User: The target is a bacterial MerR family transcriptional regulator.

Target sequence: MKTIDLQAFLLDSRIERVVLERWIARRWVLSIDDDGQPVLTDADAARACFIRDLTRDFGVNDEGIDLVLHLVDQLHGLRRMLADVRVQLDTVSPGQRDSTG

Starting minibinder: SSRQREVLEAILREKERLEEEFERFLAEIEARERSSSGSEARRLRALRARLESMINELKSAIRKVRAML

Predicted complex (target, then binder):
Amino acid sequence: MKTIDLQAFLLDSRIERVVLERWIARRWVLSIDDDGQPVLTDADAARACFIRDLTRDFGVNDEGIDLVLHLVDQLHGLRRMLADVRVQLDTVSPGQRDSTG
Amino acid sequence: SSRQREVLEAILREKERLEEEFERFLAEIEARERSSSGSEARRLRALRARLESMINELKSAIRKVRAML
């Protein structure tokens, strides 16, 4: 897990701290809380920027953000399942598995 | 709104792209199954069945997003 510099992130992304805290409270951004401060990974930061783009560039309201995040999470879940099937295919690979009898 | 529609259309394109990837992977499994026998063939058939179920789930999701447009 790689965490980010929160202050630098907020400055670079132009997301206000109070806005990010609101998104965390709504469970739109999941963060590890350590000593009362949010700790964000690279993935958490990317998700926050995605939500920023939805609100700022596309004018999506709160209900729309909930829907979009659900649809995207569903897409990510299916991608993870496909990756799992690929790993299983590698373990079934002919010749290498059957050589031990 | 038209901007919300743009977001949903982008999600739809990503799901359709993923469906294409699933179909290519299904074809790969089918090809390996043809060149296999015994326990390997049985395991490949199980993976094929699992992937077909995932494809059906993804097609259902695509229909739902299209219905929102």

Advisor: All structures and changes in binding described here are computed predictions, with no measurement to confirm them.

User: What happens on changing the binder's isoleucine 11 to tryptophan? Ile11, in the first helix, packs against the target's Val68, Leu71 and Val72.

Advisor: This variant is expected to be a much weaker binder, so the starting design remains the baseline. No reliable bound arrangement emerges, possibly because the indole ring is too bulky for this hydrophobic patch.

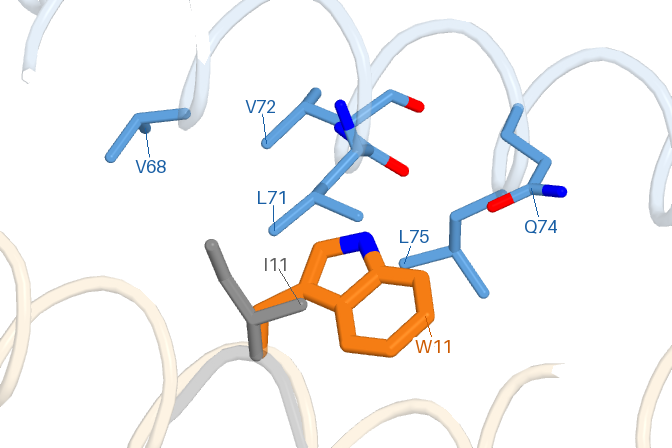
Isoleucine 11 to tryptophan, overlaid on the starting pose near target Val68, Leu71 and Val72, with the old side chain gray, the new one orange and target residues blue. In every panel, a dashed line is a polar contact in that particular model; the text goes by what most predictions agree on, which may be fewer bonds.

User: What about glutamate 21 to methionine with arginine 50 to tyrosine? Glu21 touches target Leu82. Arg50, in the second helix, makes a salt bridge with target Asp84, a hydrogen bond with Gln88 and contact with Val85.

Advisor: The pair is predicted to weaken binding and is dropped. Met21 still touches target Leu82, while Tyr50 keeps only Val85. The missing polar links may matter, though the replacements cannot be judged separately.

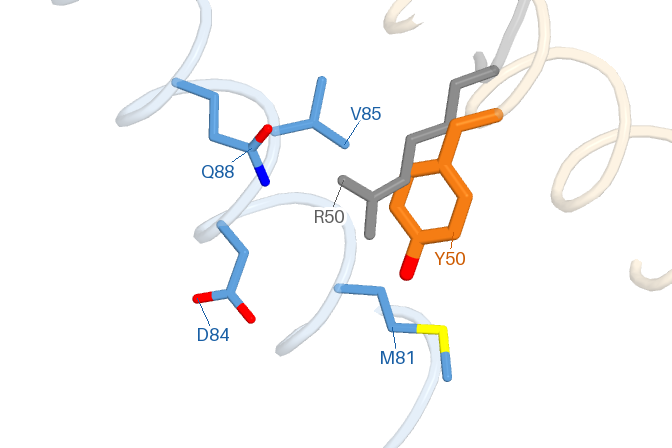
Arginine 50 to tyrosine, with target Asp84, Val85 and Gln88.

User: And isoleucine 11 to valine with arginine 50 to serine, at those same hydrophobic and polar sites?

Advisor: That is a predicted loss, and the baseline stands. Val11 reaches only target Leu71, and Ser50 makes no lasting contact. Both side chains are probably too short to replace the original interactions.

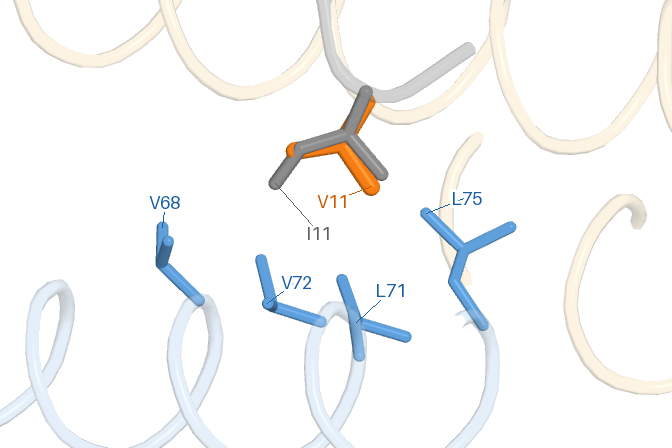
Isoleucine 11 to valine, with target Val68, Leu71 and Val72.

User: Suppose we change valine 7 to threonine and leucine 47 to threonine. Val7 sits against target Leu54, Phe58 and Val68, and Leu47 against target Gln88 and Leu89.

Advisor: Binding is predicted to weaken greatly, so neither is kept. The complex cannot be modelled with confidence. Each replacement puts a hydroxyl into largely nonpolar surroundings, a plausible cost at either site.

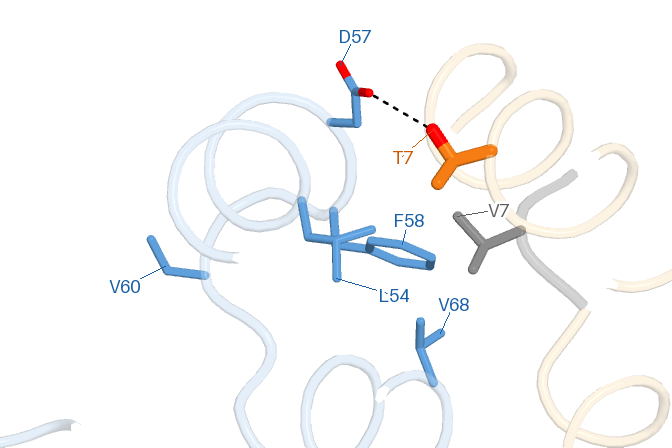
Valine 7 to threonine, with target Leu54, Phe58 and Val68.

User: How about arginine 3 to glutamine with isoleucine 11 to glutamate? Arg3 lies against target Phe58 and hydrogen-bonds to the backbone of Asp57, while Ile11 covers the patch around Leu71.

Advisor: This is expected to be a weaker binder and is set aside. Gln3 keeps only target Phe58, and Glu11 just grazes Leu71, Val72 and Leu75. The binder's Lys15 also loses its hydrogen bond to target Gln74. A carboxylate probably suits this oily surface poorly, although the other replacement could contribute.

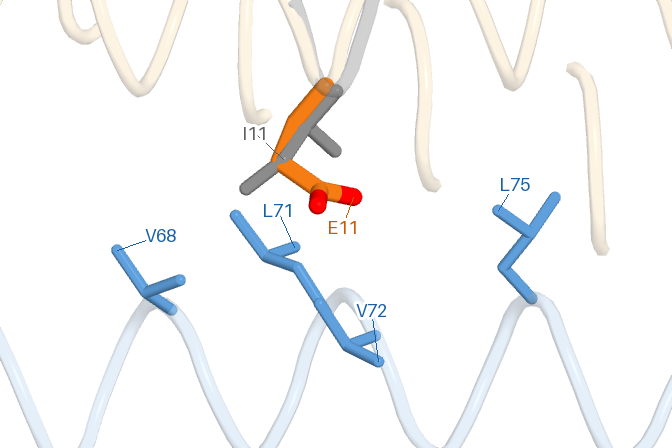
Isoleucine 11 to glutamate, with target Leu71, Val72 and Leu75.

User: What of glutamate 6 to tryptophan with leucine 51 to isoleucine? The old residues only brush target Phe58 and Leu82, respectively.

Advisor: Predicted binding is about the same, and the baseline stays. Trp6 settles against target Phe58 and Ile51 against Val85, while the binder's Arg50 loses Val85. Added packing at these peripheral positions seems to bring little.

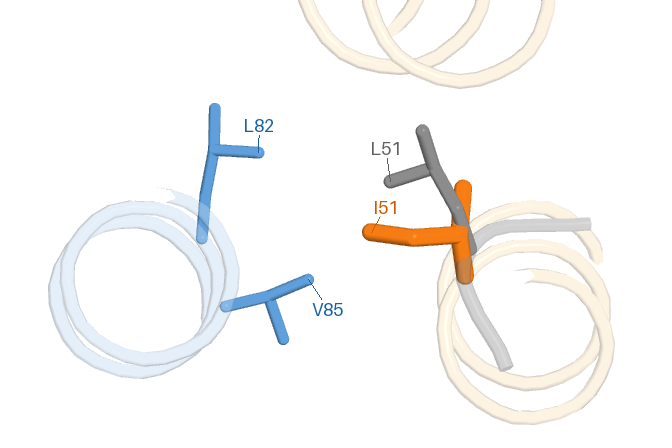
Leucine 51 to isoleucine, with target Leu82 and Val85.

User: Take leucine 44 to isoleucine alone. Leu44, in the second helix, contacts target Val92.

Advisor: It is predicted to strengthen binding and becomes the baseline. Ile44 shifts to target Leu89, which the binder's Ile29 gives up. Binder Arg32 gains a salt bridge with target Asp90, and binder Glu40 reaches target Ser93. Branching nearer the backbone may let this end of the interface fit better.

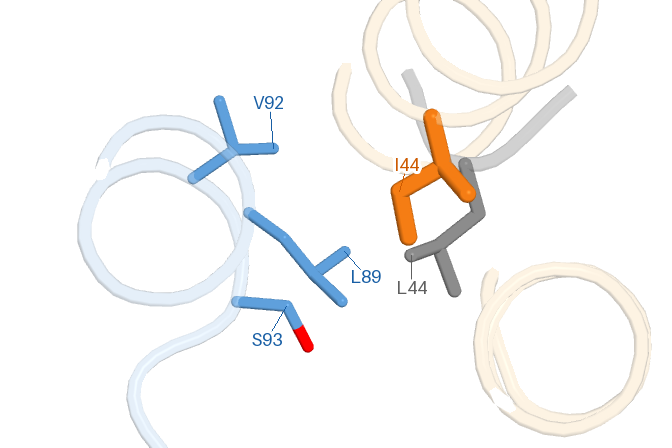
Leucine 44 to isoleucine, with target Leu89, Val92 and Ser93.

User: What about phenylalanine 25 to tyrosine with arginine 43 to methionine? Phe25 rests on target Leu82, Val85, Arg86 and Leu89, and Arg43 on target Val92.

Advisor: No real change in binding is predicted, so neither is adopted. Both new residues keep the same partners, suggesting that the ring at 25 and the aliphatic stretch at 43 do the packing. Target Arg86 switches its salt bridge from binder Glu28 to Glu21.

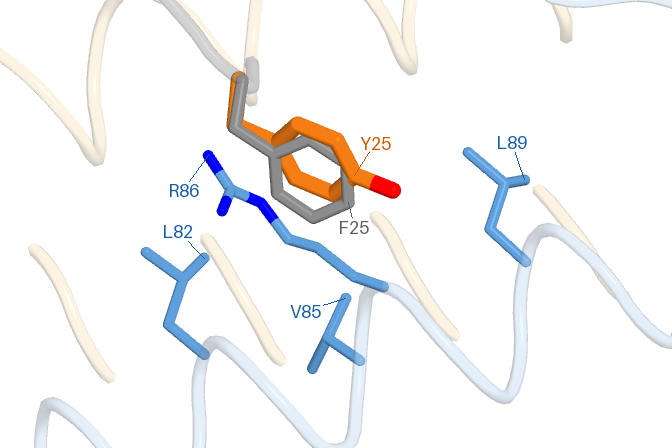
Phenylalanine 25 to tyrosine, with target Leu82, Val85, Arg86 and Leu89.

User: And arginine 32 to tyrosine? In the baseline, Arg32 touches target Leu89, pairs with Asp90 and hydrogen-bonds to the Ser93 backbone.

Advisor: The result is a predicted loss, and Arg32 stays. Tyr32 contacts target Leu89 and Gln96, hydrogen-bonding to the latter's backbone, but has no charge for Asp90. Binder Ile44 slips from target Leu89 to Val92, and binder Glu40 leaves Ser93, so the ring may unsettle the local fit.

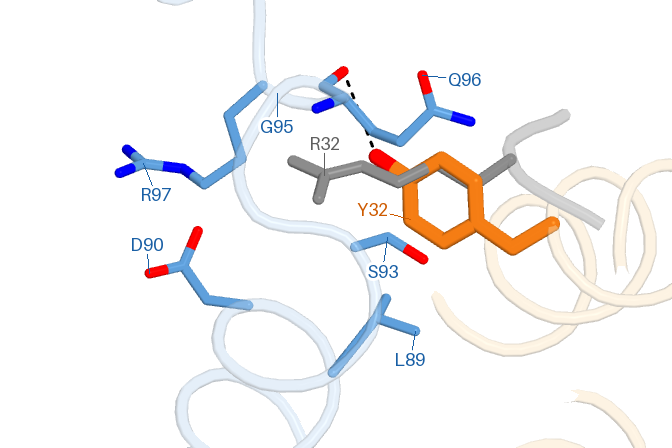
Arginine 32 to tyrosine, with target Leu89, Asp90, Ser93 and Gln96.

User: How does phenylalanine 22 to valine fare? The ring contacts target Leu78 and Leu82.

Advisor: Binding is expected to be essentially unchanged, and the baseline is retained. Val22 keeps target Leu82, while the binder's Leu18 picks up Leu78, perhaps compensating for the missing ring.

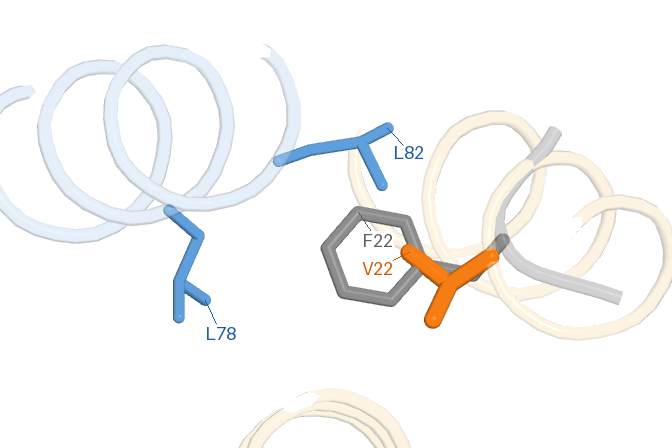
Phenylalanine 22 to valine, with target Leu78 and Leu82.

User: What about leucine 58 to alanine? Leu58, in the second helix, also packs against target Leu78.

Advisor: This brings a large predicted loss and is discarded. Ala58 hardly reaches target Leu78, and binder Met54 loses target Leu82. Binder Leu18 again picks up Leu78, evidently without making up the difference. Leucine's bulk probably fills space here and may also brace the binder's helices.

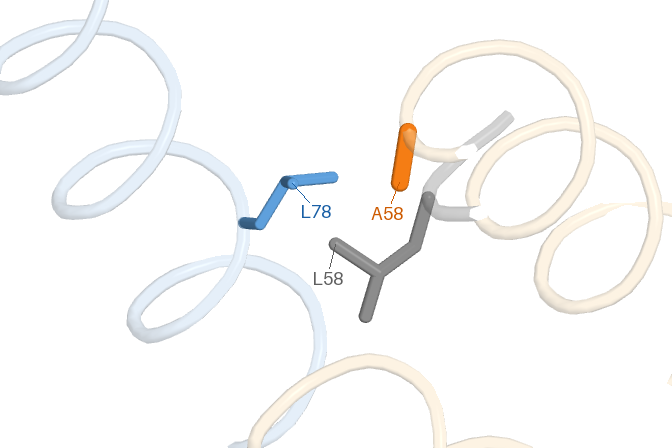
Leucine 58 to alanine, with target Leu78.

User: Consider arginine 3 to leucine with leucine 8 to lysine. Arg3 engages target Asp57 and Phe58, while Leu8 only skims target Leu71.

Advisor: The variant is expected to be a far weaker binder and is not kept. Leu3 retains target Phe58 without the hydrogen bond to Asp57, and Lys8 grazes Leu67. These small contact changes do not explain the size of the effect, though a charge beside the target's leucines may be costly.

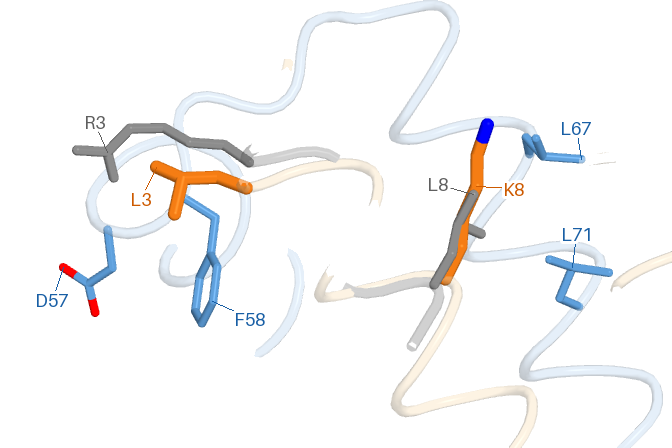
Arginine 3 to leucine and leucine 8 to lysine, with target Asp57, Phe58, Leu67 and Leu71.

User: What about leucine 18 to aspartate with glutamate 28 to glutamine? Leu18 lies against target Leu75 and Arg79, and Glu28 forms a salt bridge with target Arg86.

Advisor: Together they give a predicted gain and join Ile44 in the baseline. Asp18 packs against target Arg79 and forms a salt bridge with it. Gln28 has no stable partner, but binder Glu21 takes over target Arg86. Binder Glu40 and Ile44 gain target Val92, while binder Arg32 loses its links to Asp90 and the Ser93 backbone. Better charge pairing is a plausible reason, though neither replacement is isolated.

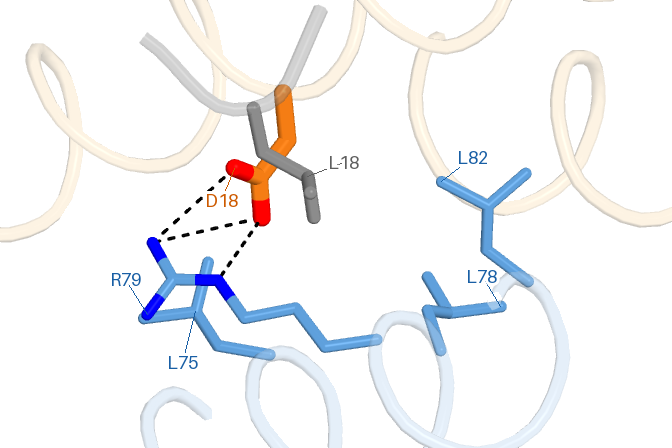
Leucine 18 to aspartate, with target Leu75 and Arg79.

User: And aspartate 18 to glycine with arginine 43 to leucine? Asp18 pairs with target Arg79, and Arg43 touches target Val92.

Advisor: These are predicted to weaken binding sharply, so the baseline holds. Leu43 keeps target Val92, but Gly18 scarcely meets Arg79, and several contacts earlier in the first helix disappear. Glycine is the likelier cause, since it removes the salt bridge and tends to destabilize a helix when placed mid-length.

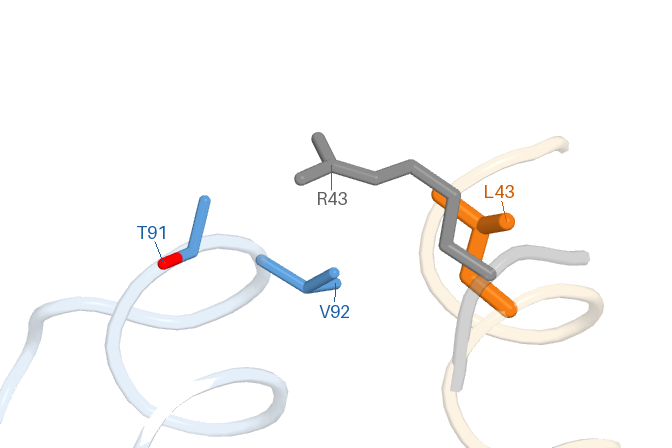
Arginine 43 to leucine, with target Thr91 and Val92.

User: What happens with arginine 3 to glycine and glutamine 4 to leucine? Arg3 contacts target Asp57 and Phe58, and Gln4 touches Val60 in a target loop.

Advisor: This variant is expected to be a stronger binder and becomes the baseline. Gly3 only brushes target Phe58 and Val60, but Leu4 packs against Val60 and Gly64, and binder Glu6 gains Phe58. Leucine may suit this nonpolar spot, with glycine making room. Arg3's hydrogen bond is dispensable in this pairing, so its absence may not explain the earlier predicted losses.

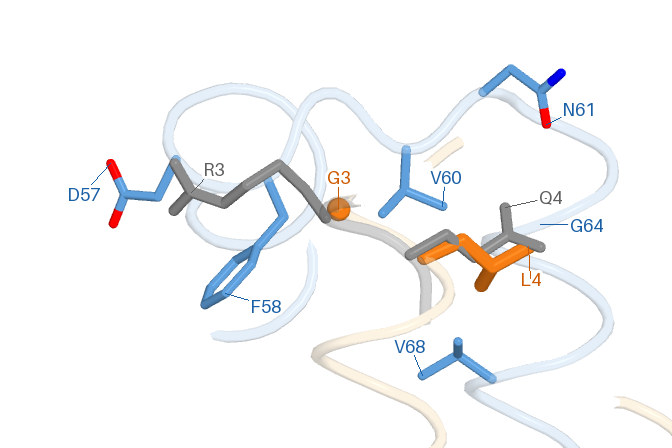
Glutamine 4 to leucine and arginine 3 to glycine, with target Phe58, Val60 and Gly64.

User: How about arginine 50 to isoleucine with leucine 51 to valine? Arg50 pairs with target Asp84 and touches Val85, while Leu51 grazes target Leu82.

Advisor: Predicted binding stays about level, and the pair is not adopted. Ile50 loses the salt bridge and hardly touches target Val85, which Val51 now covers. That may compensate, or the bridge may matter less than the earlier variants suggest.

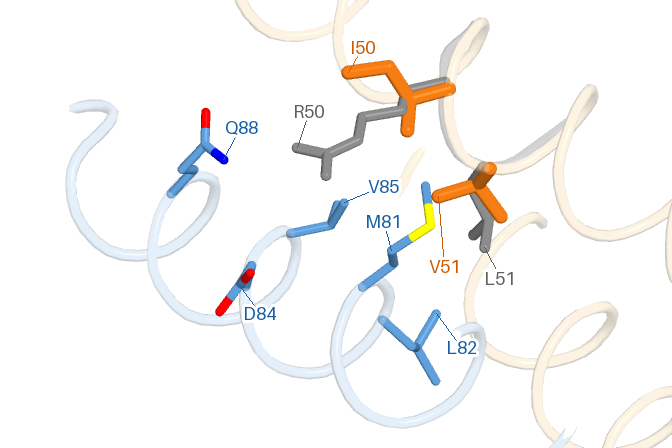
Arginine 50 to isoleucine and leucine 51 to valine, with target Leu82, Asp84 and Val85.

User: And isoleucine 29 to valine with arginine 43 to glutamine? Ile29 lightly touches target Val85 and Leu89. Arg43 contacts target Val92 and now hydrogen-bonds to Thr91.

Advisor: No appreciable change in binding is predicted, leaving the baseline in place. Val29 skims target Leu89, and Gln43 keeps only Val92. Binder Arg50 also loses its bridge to target Asp84, suggesting that these polar links are optional.

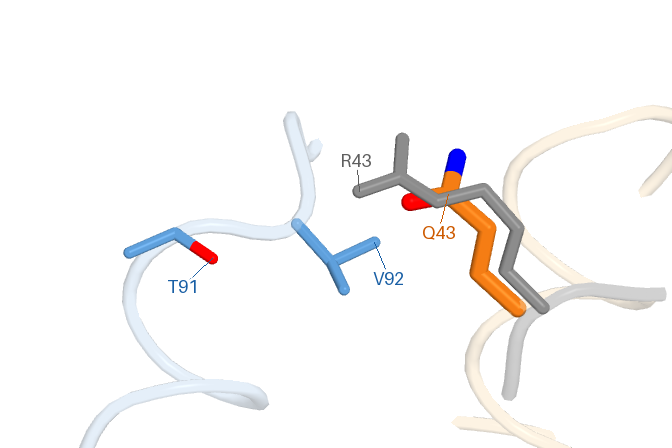
Arginine 43 to glutamine, with target Thr91 and Val92.

User: What about lysine 15 to phenylalanine? Lys15 lies against target Leu71 and Leu75, hydrogen-bonding to Gln74 and the Leu71 backbone.

Advisor: The variant is expected to bind about equally well, so Lys15 stays. Phe15 keeps both leucine contacts without the hydrogen bonds, and binder Glu57 picks up target Gln74. Covering the leucines may be this position's main role.

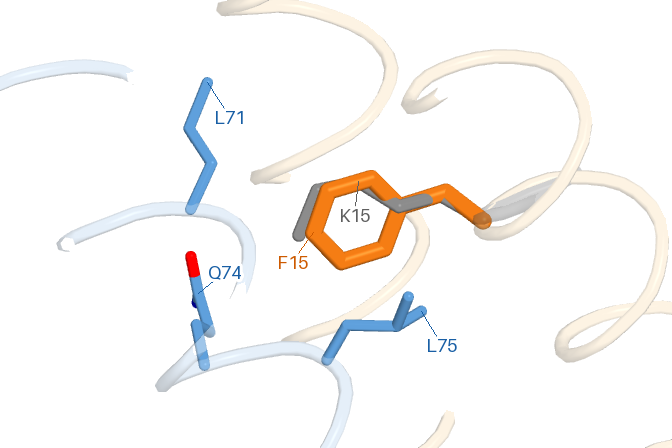
Lysine 15 to phenylalanine, with target Leu71, Gln74 and Leu75.

User: Which design is best overall, and what does this target want?

Advisor: The best carries Gly3, Leu4, Asp18, Gln28 and Ile44. It is expected to be a much stronger binder than the starting design, and its interface is modelled with confidence.

Final sequence: SSGLREVLEAILREKERDEEEFERFLAQIEARERSSSGSEARRIRALRARLESMINELKSAIRKVRAML

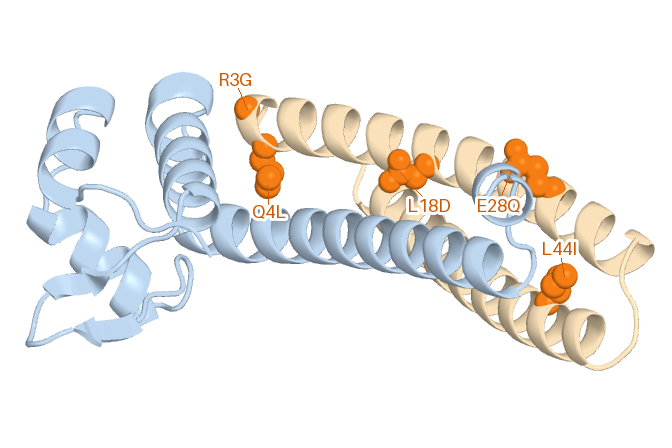
The whole final complex, with the target pale blue, the binder pale orange and side chains that differ from the start as orange spheres.

The predictions favor hydrophobic side chains fitted along the target's nonpolar stripe. In the binder's first helix, these are Leu4 (introduced with Gly3) on target Val60, Val7 on Leu54, Phe58 and Val68, Ile11 on Val68, Leu71 and Val72, and an aromatic ring at 25 between Leu82 and Leu89. In the second, they are Ile44 and Leu47 on target Leu89, and Leu58 on Leu78. Beside the stripe, the predictions favor acidic binder residues at 14, 18 and 21 facing target Arg79 and Arg86, and arginine over tyrosine at 32. Binder positions 6, 15, 22, 29, 43 and 51 appear more tolerant.

The clearest things to avoid are tryptophan at binder position 11 and alanine at 58. On the less certain evidence of paired replacements, the predictions also disfavor a smaller or charged residue at 11, threonine at 7 and 47, lysine at 8, tyrosine or serine at 50, and glycine at 18.